User: The target is the Yersinia cyanophage baseplate Pam3 plug gp18 domain-containing protein: MTQLINLESTPNQSLTIRLENSRYEIVLNTLNDDLLSISIFRNGLSLIKGVRVMPYTLLLPKHLQLNDGNFYFDTPDDEYPHYERFIDNHRFYYIPATEV

The starting nanobody is: QVQLQESGGGLVQAGGSLRLSCAASGHTLIALKTGWFRQAPGKEREFVGAISWPSGSTSYADSVKDRFTISRDNAKNTVYLEMNNLKPEDTAVYYCAAIDPYYGSKNPYKRFGYWGQGTQVTVSS

The predicted pose of the binder on its target:
């Protein structure tokens, strides 16, 4: 099932989380009000680094996703995700491979 | 690949109600966001409303706010548009659409990558 990932309302953060069969490290950096950057590592391997986050867009391109899940942000009215709203309605999700 | 099929259109009297359905089939569920659009003869296609997954958050155009409700049934892979207190100006072809989750864009029309064929709604005075 699609799983909500809890984030803090801070402009820069990192977290480690186990999802399905993998250990992910996720790094978020806020560069300005409309520019959230994300890096994602799976089992120590960098999949994406410093990518701008767009709402409702899967973060891993298909060739890096393969048989694994993916990530996206859900925001009202397609707002760019912003850290002040992470505990509110800018939500970060993991979607399992079987649902993508 | 997502295939979308609208149903439930027809003729209804002003003040009446109608419920449209958007059934999804294919590779993915009506994925992250599904919207309803409409197009009256001689006019540009306009946004009606949308619903997001899994939050269920909805948004609506001002012209239909408080009269239209969008909901979804995940078990049936179906999104609904419940239209109440219909007016002649609601007459249009109604389309459901879903975003392409691999294609990010600031252009709203490019974000919705999958479209149904449309269903006619006619509201008589």
């Amino acid at each position: 099932m699609t799983q909500l990932i809890n984030l803090e309302s801070t402009p820069n953060q990192s977290l480690t989380i186990r999802l399905e069969n993998s250990r992910y490290e996720i790094v978020l950096n806020t560069l300005n009000d409309d520019l959230l950057s994300i890096s994602i590592f799976r089992n120590g391997l960098s999949l994406i680094k410093g990518v701008r986050v767009m709402p409702y867009t899967l973060l891993l391109p298909k060739h890096l996703q393969l048989n694994d899940g993916n990530f996206y942000f859900d925001t009202p009215d397609d707002e760019y995700p912003h850290y002040e709203r992470f505990i509110d309605n800018h939500r970060f999700y993991y979607i399992p491979a079987t649902e993508v | 690949q997502v295939q979308l099929q609208e149903s439930g259109g027809g003729l209804v009297q002003a003040g009446g109600s109608l419920r449209l359905s958007c059934a999804a089939s294919g590779h993915t569920l009506i994925a992250l966001k599904t919207g309803w659009f409409r197009q009256a003869p001689g006019k540009e296609r306009e946004f009606v409303g949308a619903i997001s997954w899994p939050s269920g958050s909805t948004s609506y155009a001002d012209s239909v706010k408080d009269r239209f409700t969008i909901s979804r049934d995940n078990a049936k892979n179906t999104v609904y548009l419940e239209m109440n207190n219909l007016k002649p100006e609601d007459t249009a072809v109604y389309y459901c659409a879903a975003i392409d989750p691999y294609y990010g864009s600031k252009n709203p029309y490019k974000r919705f990558g999958y479209w149904g064929q449309g269903t006619q709604v006619t509201v008589s005075s």

Where do they meet?

Model: The nanobody's CDR loops cover target Y56, L58 and Y72, an aromatic and aliphatic patch bordered by acidic D74 and D78. Numbering is sequential along each chain, with no antibody scheme. All structures here are modelled, and every effect on binding comes from a computed interface score rather than an experiment.

User: What happens with S52H and P101L in the binder?

Model: S52 in CDR2 lies against target Y56 and hydrogen-bonds to it, while P101 in CDR3 meets target L58 through both side chain and backbone. The mutant is inferior by the score. L101 keeps the backbone bond, and H52 bonds to target Y72 and D74, but binder W53 and S55 lose their bonds to those same residues. The larger histidine may displace its neighbours.

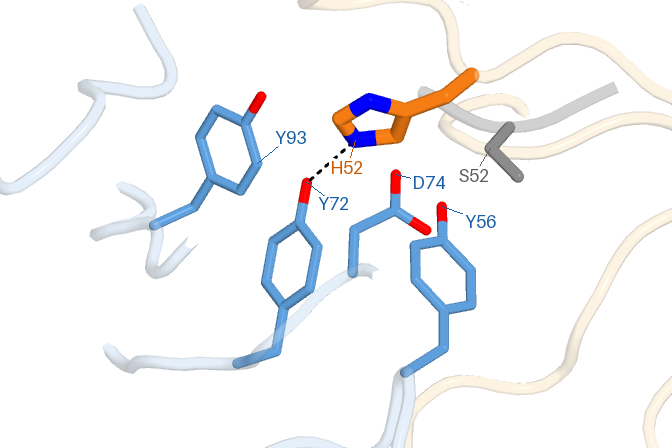
S52H beside target Y56, Y72, D74 and Y93, with the old side chain gray, the new one orange and target residues blue. Throughout, dashed lines are the polar contacts of just the one model drawn; a bond that most other predictions lack is treated as absent in the text.

User: And K33N with K106Y?

Model: K33 in CDR1 rests on target Y56 and forms a salt bridge with D78; K106 in CDR3 contacts target Y80. By the score, this pair is far inferior to the start. The mutant cannot be placed reliably, so no new contacts can be read. Losing the salt bridge is one possible cause.

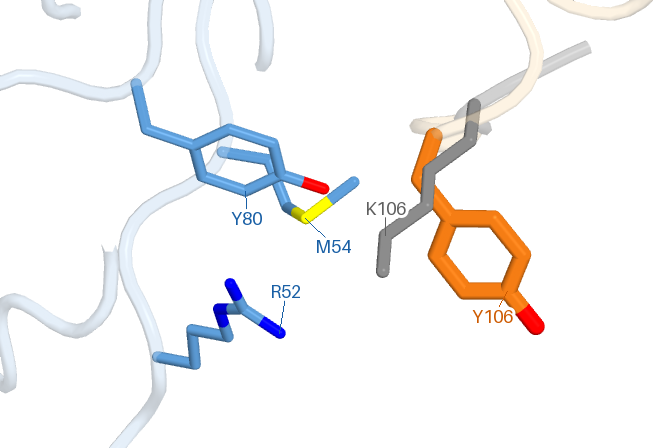
K106Y with target R52, M54 and Y80.

User: What about K33T with P101H?

Model: These replace the lysine paired with target D78 and the proline against target L58. The result is inferior by the score, so the start remains the current lead. T33 finds no stable partner, H101 bonds to the backbone of target Y56 and L58, and the nanobody shifts, bringing its W53 onto target L58, Y72 and I95. K33 may help fix the orientation, though neither change is isolated.

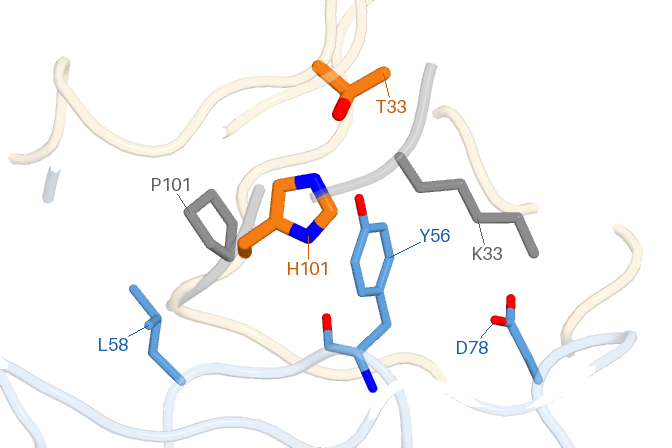
P101H and K33T near target Y56, L58 and D78.

User: How do G104T and R111F fare?

Model: Both sit in CDR3, where G104 grazes target T57 and R111 forms a salt bridge with target D78. The score rates the mutant inferior. T104 only brushes target M54 and T57, and F111 makes no lasting contact, so a charge pair is apparently surrendered for little.

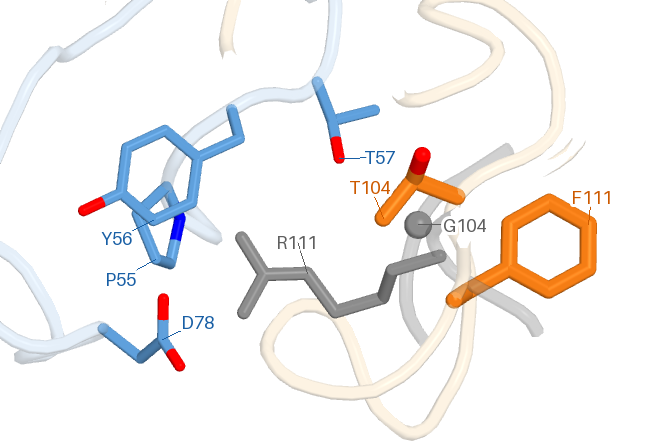
R111F and G104T with target P55, Y56, T57 and D78.

User: What do L29G and G104Y do?

Model: L29 in CDR1 has no consistent target contact, and G104 hardly reaches target T57. This mutant is superior by the score and becomes the current lead. Y104 spreads over target M54, P55 and T57, while G29 skims target I95 and E99. Binder I30 gains contact with target V100, and binder K106 loosens from target Y80. The ring plausibly covers surface that glycine leaves bare, but the CDR1 change may contribute too.

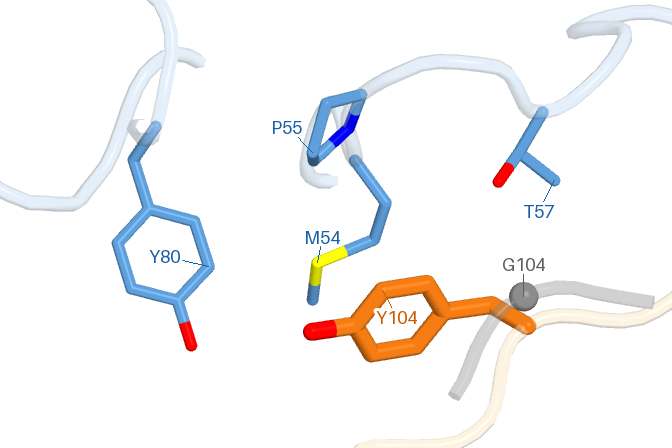
G104Y among target M54, P55, T57 and Y80.

User: From there, what about Y102M and K106R?

Model: Y102 in CDR3 lies against target L58 and K62 and hydrogen-bonds to Q65; K106 now just grazes target Y80. The pair is inferior to the current lead by the score. R106 bonds to target Y80, but M102 makes only glancing contact with target T57 and L58. The new bond probably cannot repay the loss of the ring and hydroxyl.

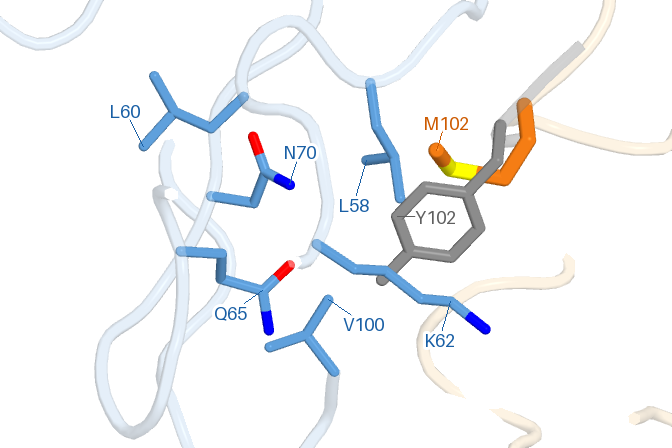
Y102M with target L58, L60, K62, Q65, N70 and V100.

User: And Y102W with Y104V?

Model: Y102 engages target L58, K62 and Q65, and Y104 covers target M54, P55 and T57. The score is about level, and the current lead stays. W102 contacts target L58, K62 and V100 and bonds to the L60 backbone, whereas V104 retains only target M54. Tryptophan seems a workable substitute, although a gain at one position could hide a loss at the other.

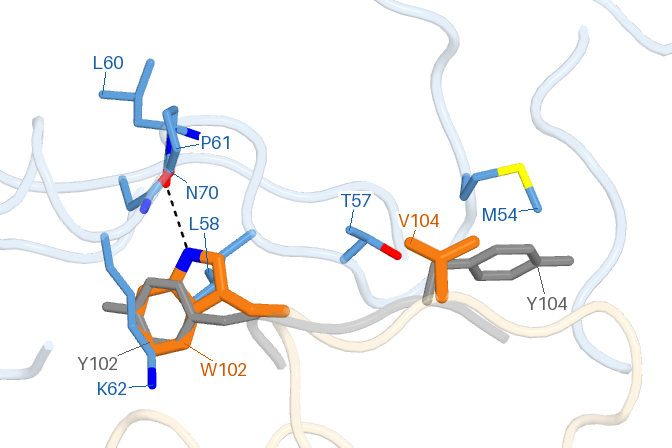
Y102W and Y104V with target M54, T57, L58, L60 and K62.

User: What does R111T do alone?

Model: In the current lead, R111 hydrogen-bonds to the backbone of target P55 and Y56. Threonine is inferior by the score. It holds no steady contact, presumably because it is too short to span the gap that arginine crosses.

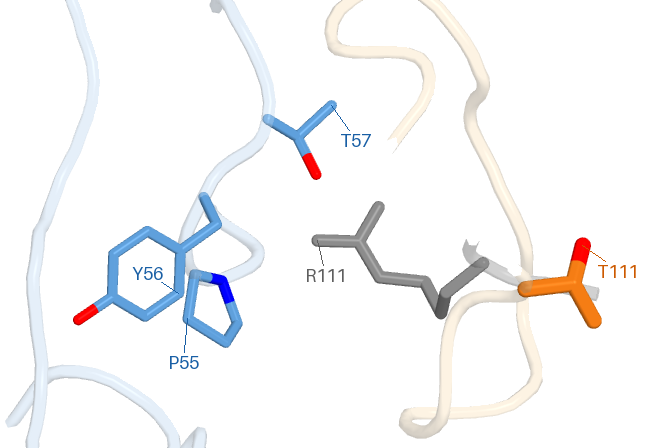
R111T beside target P55, Y56 and T57.

User: How about I30V and S57D?

Model: I30 in CDR1 leans on target V100, and S57 in CDR2 brushes target P76. The mutant scores about the same and is not kept. V30 preserves its contact. D57 forms a salt bridge with target R91 but also sits near target D74, so attraction and repulsion may cancel.

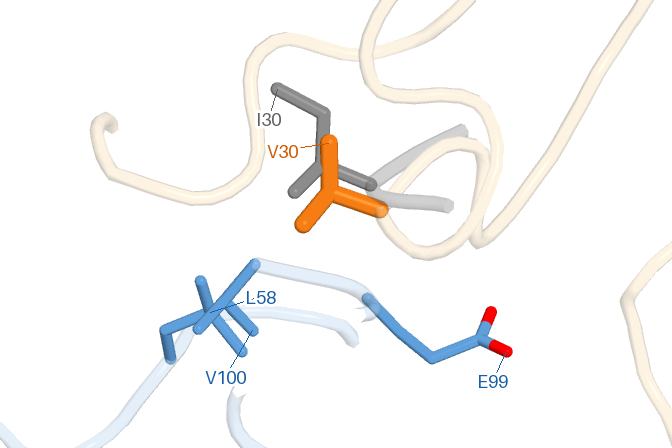
I30V near target L58, E99 and V100.

User: Suppose I30V comes with R111L?

Model: I30 touches target V100, and R111 bonds to the target backbone at P55 and Y56. By the score, this is roughly a tie, leaving the current lead in place. V30 has no stable contact here, but L111 settles against target Y56, and binder S55 gains a backbone hydrogen bond with target D74. Nonpolar packing may make up for arginine's lost bonds.

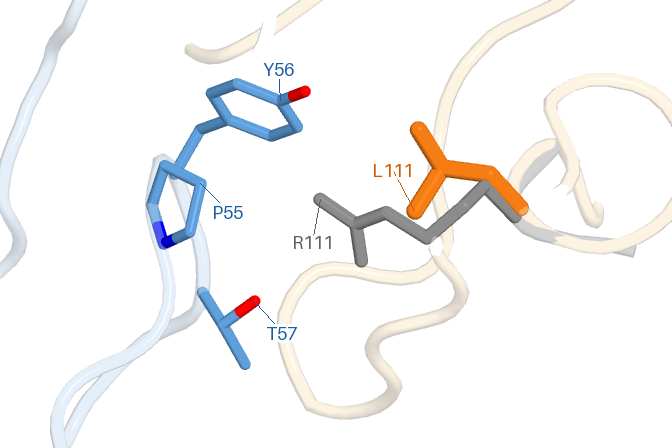
R111L beside target P55, Y56 and T57.

User: What of Y102L with Y104W?

Model: The first tyrosine meets target L58, K62 and Q65, the second target M54, P55 and T57. Replacing both is inferior by the score. L102 keeps only target L58, while W104 covers target M54 and P55 and trades T57 for Y80. Since tryptophan remains well engaged, the leucine is the likelier cause.

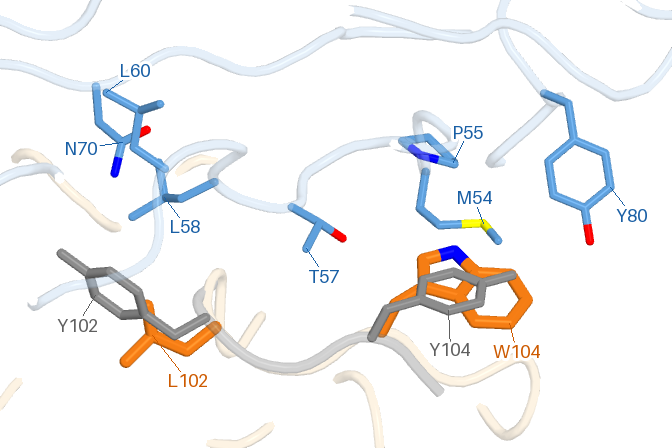
Y104W and Y102L with target M54, P55, T57, L58 and Y80.

User: And Y102T with R111I?

Model: Y102 works against target L58, K62 and Q65, and R111 against the backbone of target P55 and Y56. The score places this mutant as inferior. T102 merely skims target T57, and I111 has no lasting partner, unlike leucine there. Both side chains branch near the backbone and probably lack the necessary reach.

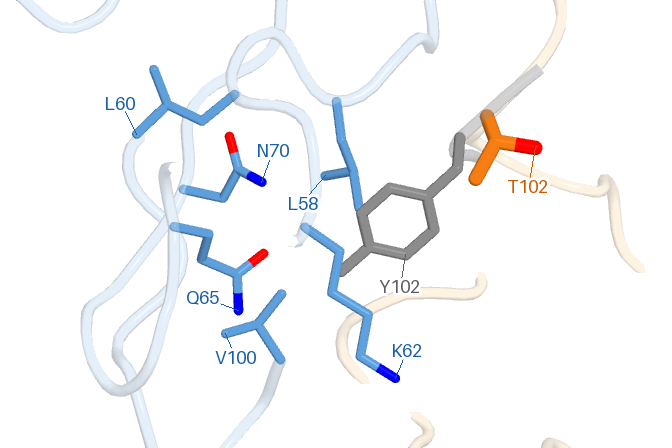
Y102T with target L58, L60, K62, Q65, N70 and V100.

User: What happens with S52A and Y103D?

Model: S52 touches and hydrogen-bonds to target Y56, while Y103 in CDR3 has no regular contact. The mutant is superior by the score, and both changes enter the current lead. A52 still rests on target Y56, D103 grazes target T57, and binder I99 eases away from target Y56. These contacts do not explain the gain, though they suggest that the serine hydroxyl is dispensable.

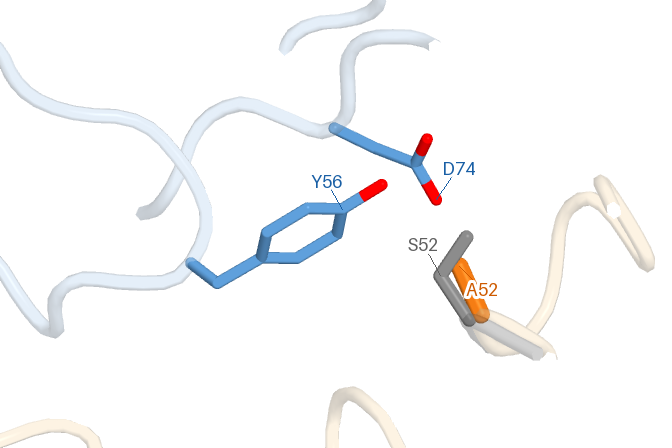
S52A next to target Y56 and D74.

User: How do L32M and A52K compare?

Model: L32 in CDR1 nestles among target Y56, L58 and Y72, and A52 touches target Y56. Together the changes are inferior by the score. M32 keeps those partners, and K52 forms salt bridges with target D74 and D78. However, binder W53, P54 and S55 lose their respective interactions with target Y72, Y93 and D74. The same losses accompany H52, suggesting that bulk here unsettles CDR2.

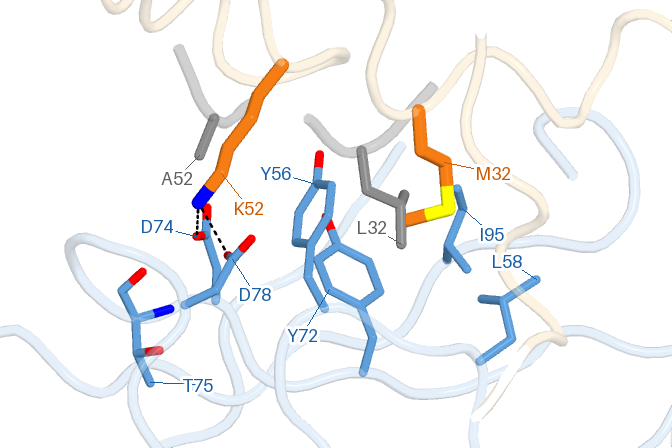
L32M and A52K with target Y56, L58, Y72, D74, T75 and D78.

User: What about I99F and R111S?

Model: I99 in CDR3 now only brushes target Y56, while R111 bonds to target T57 and the backbone of P55 and Y56. This mutant comes out inferior by the score. F99 packs against target Y56, but S111 makes no consistent contact. As with threonine, losing arginine's reach is the probable cost.

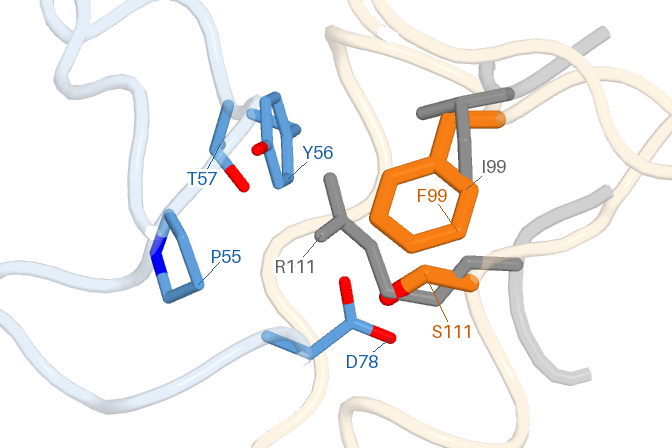
R111S and I99F near target P55, Y56, T57 and D78.

User: And H27D alone?

Model: H27 in CDR1 lightly touches target V100. The score is essentially unchanged, so histidine stays. D27 has no steady partner, and such a marginal contact apparently matters little in this design.

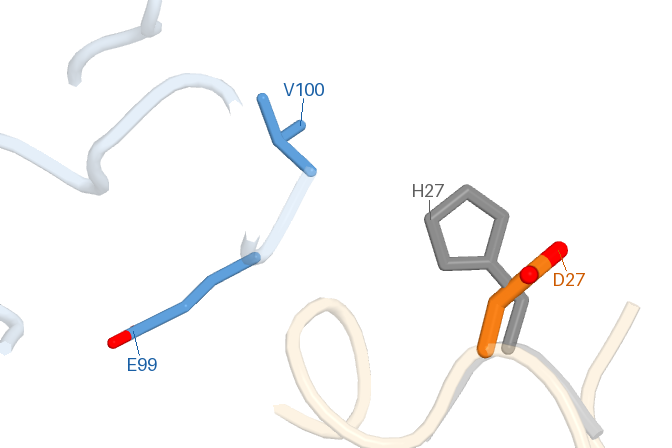
H27D beside target E99 and V100.

User: What does P54E do?

Model: P54 in CDR2 sits against target T2 and Y93. Glutamate is superior by the score and joins the current lead. It keeps both partners, while binder I30 gains target L58 and binder W53 loses its backbone bond with target Y72. No salt bridge appears, so the reason is unclear; removing proline's constraint may let the loops settle differently.

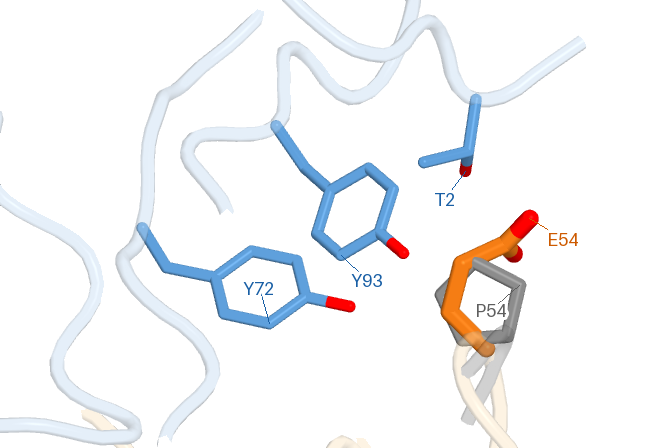
P54E with target T2, Y72 and Y93.

User: How about H27R with L32E?

Model: H27 now rests on target V100 and bonds to its backbone, and L32 lies among target Y56, L58 and Y72. By the score, the mutant is far inferior. No dependable arrangement emerges. Burying a carboxylate in that nonpolar patch is a likely penalty, though the arginine cannot be cleared of blame.

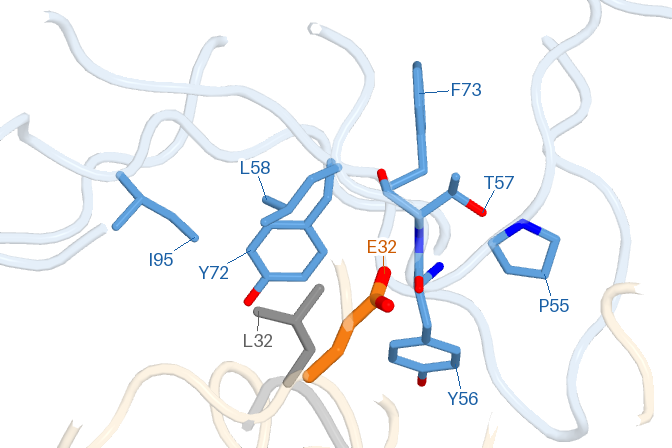
L32E, laid onto the earlier design's pose, with target Y56, L58, Y72 and I95.

User: Which design is best overall?

Model: The one carrying L29G, S52A, P54E, Y103D and G104Y. It is far superior to the start by the score, and its interface is predicted with confidence.

Its sequence is: QVQLQESGGGLVQAGGSLRLSCAASGHTGIALKTGWFRQAPGKEREFVGAIAWESGSTSYADSVKDRFTISRDNAKNTVYLEMNNLKPEDTAVYYCAAIDPYDYSKNPYKRFGYWGQGTQVTVSS

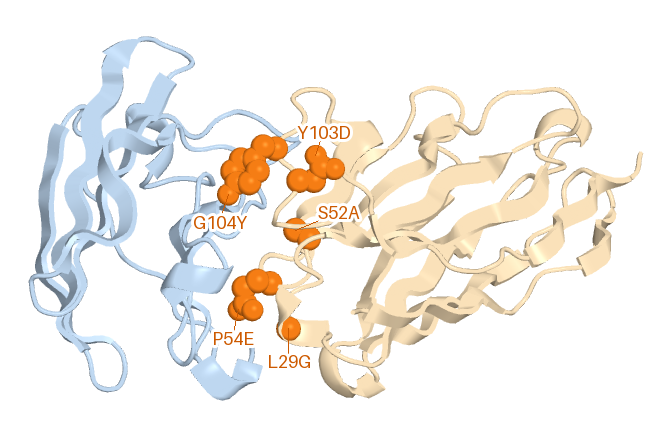
The whole final complex, with the target pale blue, the binder pale orange and side chains that differ from the start as orange spheres.

User: What does this target want from a binder?

Model: The predictions favor nonpolar cover over target Y56, L58 and Y72, supplied by binder L32 with I30, A52, I99 and P101. Polar links surround it: binder K33 pairs with target D78, binder S55 bonds to target D74, and binder P101 joins target L58 backbone to backbone.

In CDR3, they favor an aromatic at 102, either tyrosine or possibly tryptophan, and probably a ring at 104 over target M54 and T57. Position 111 should reach the target, through arginine's hydrogen bonds or perhaps leucine's packing. In CDR2, they favor a small residue at 52 and glutamate over proline at 54. Binder G29 and D103 accompany gains, but their own contributions are unknown.

They disfavor short polar residues at 111 and, on the evidence of paired changes, bulk at 52, a negative charge at 32, replacing K33 and removing the ring at 102. A new hydrogen bond or salt bridge is no guarantee of stronger predicted binding when neighbouring contacts are lost.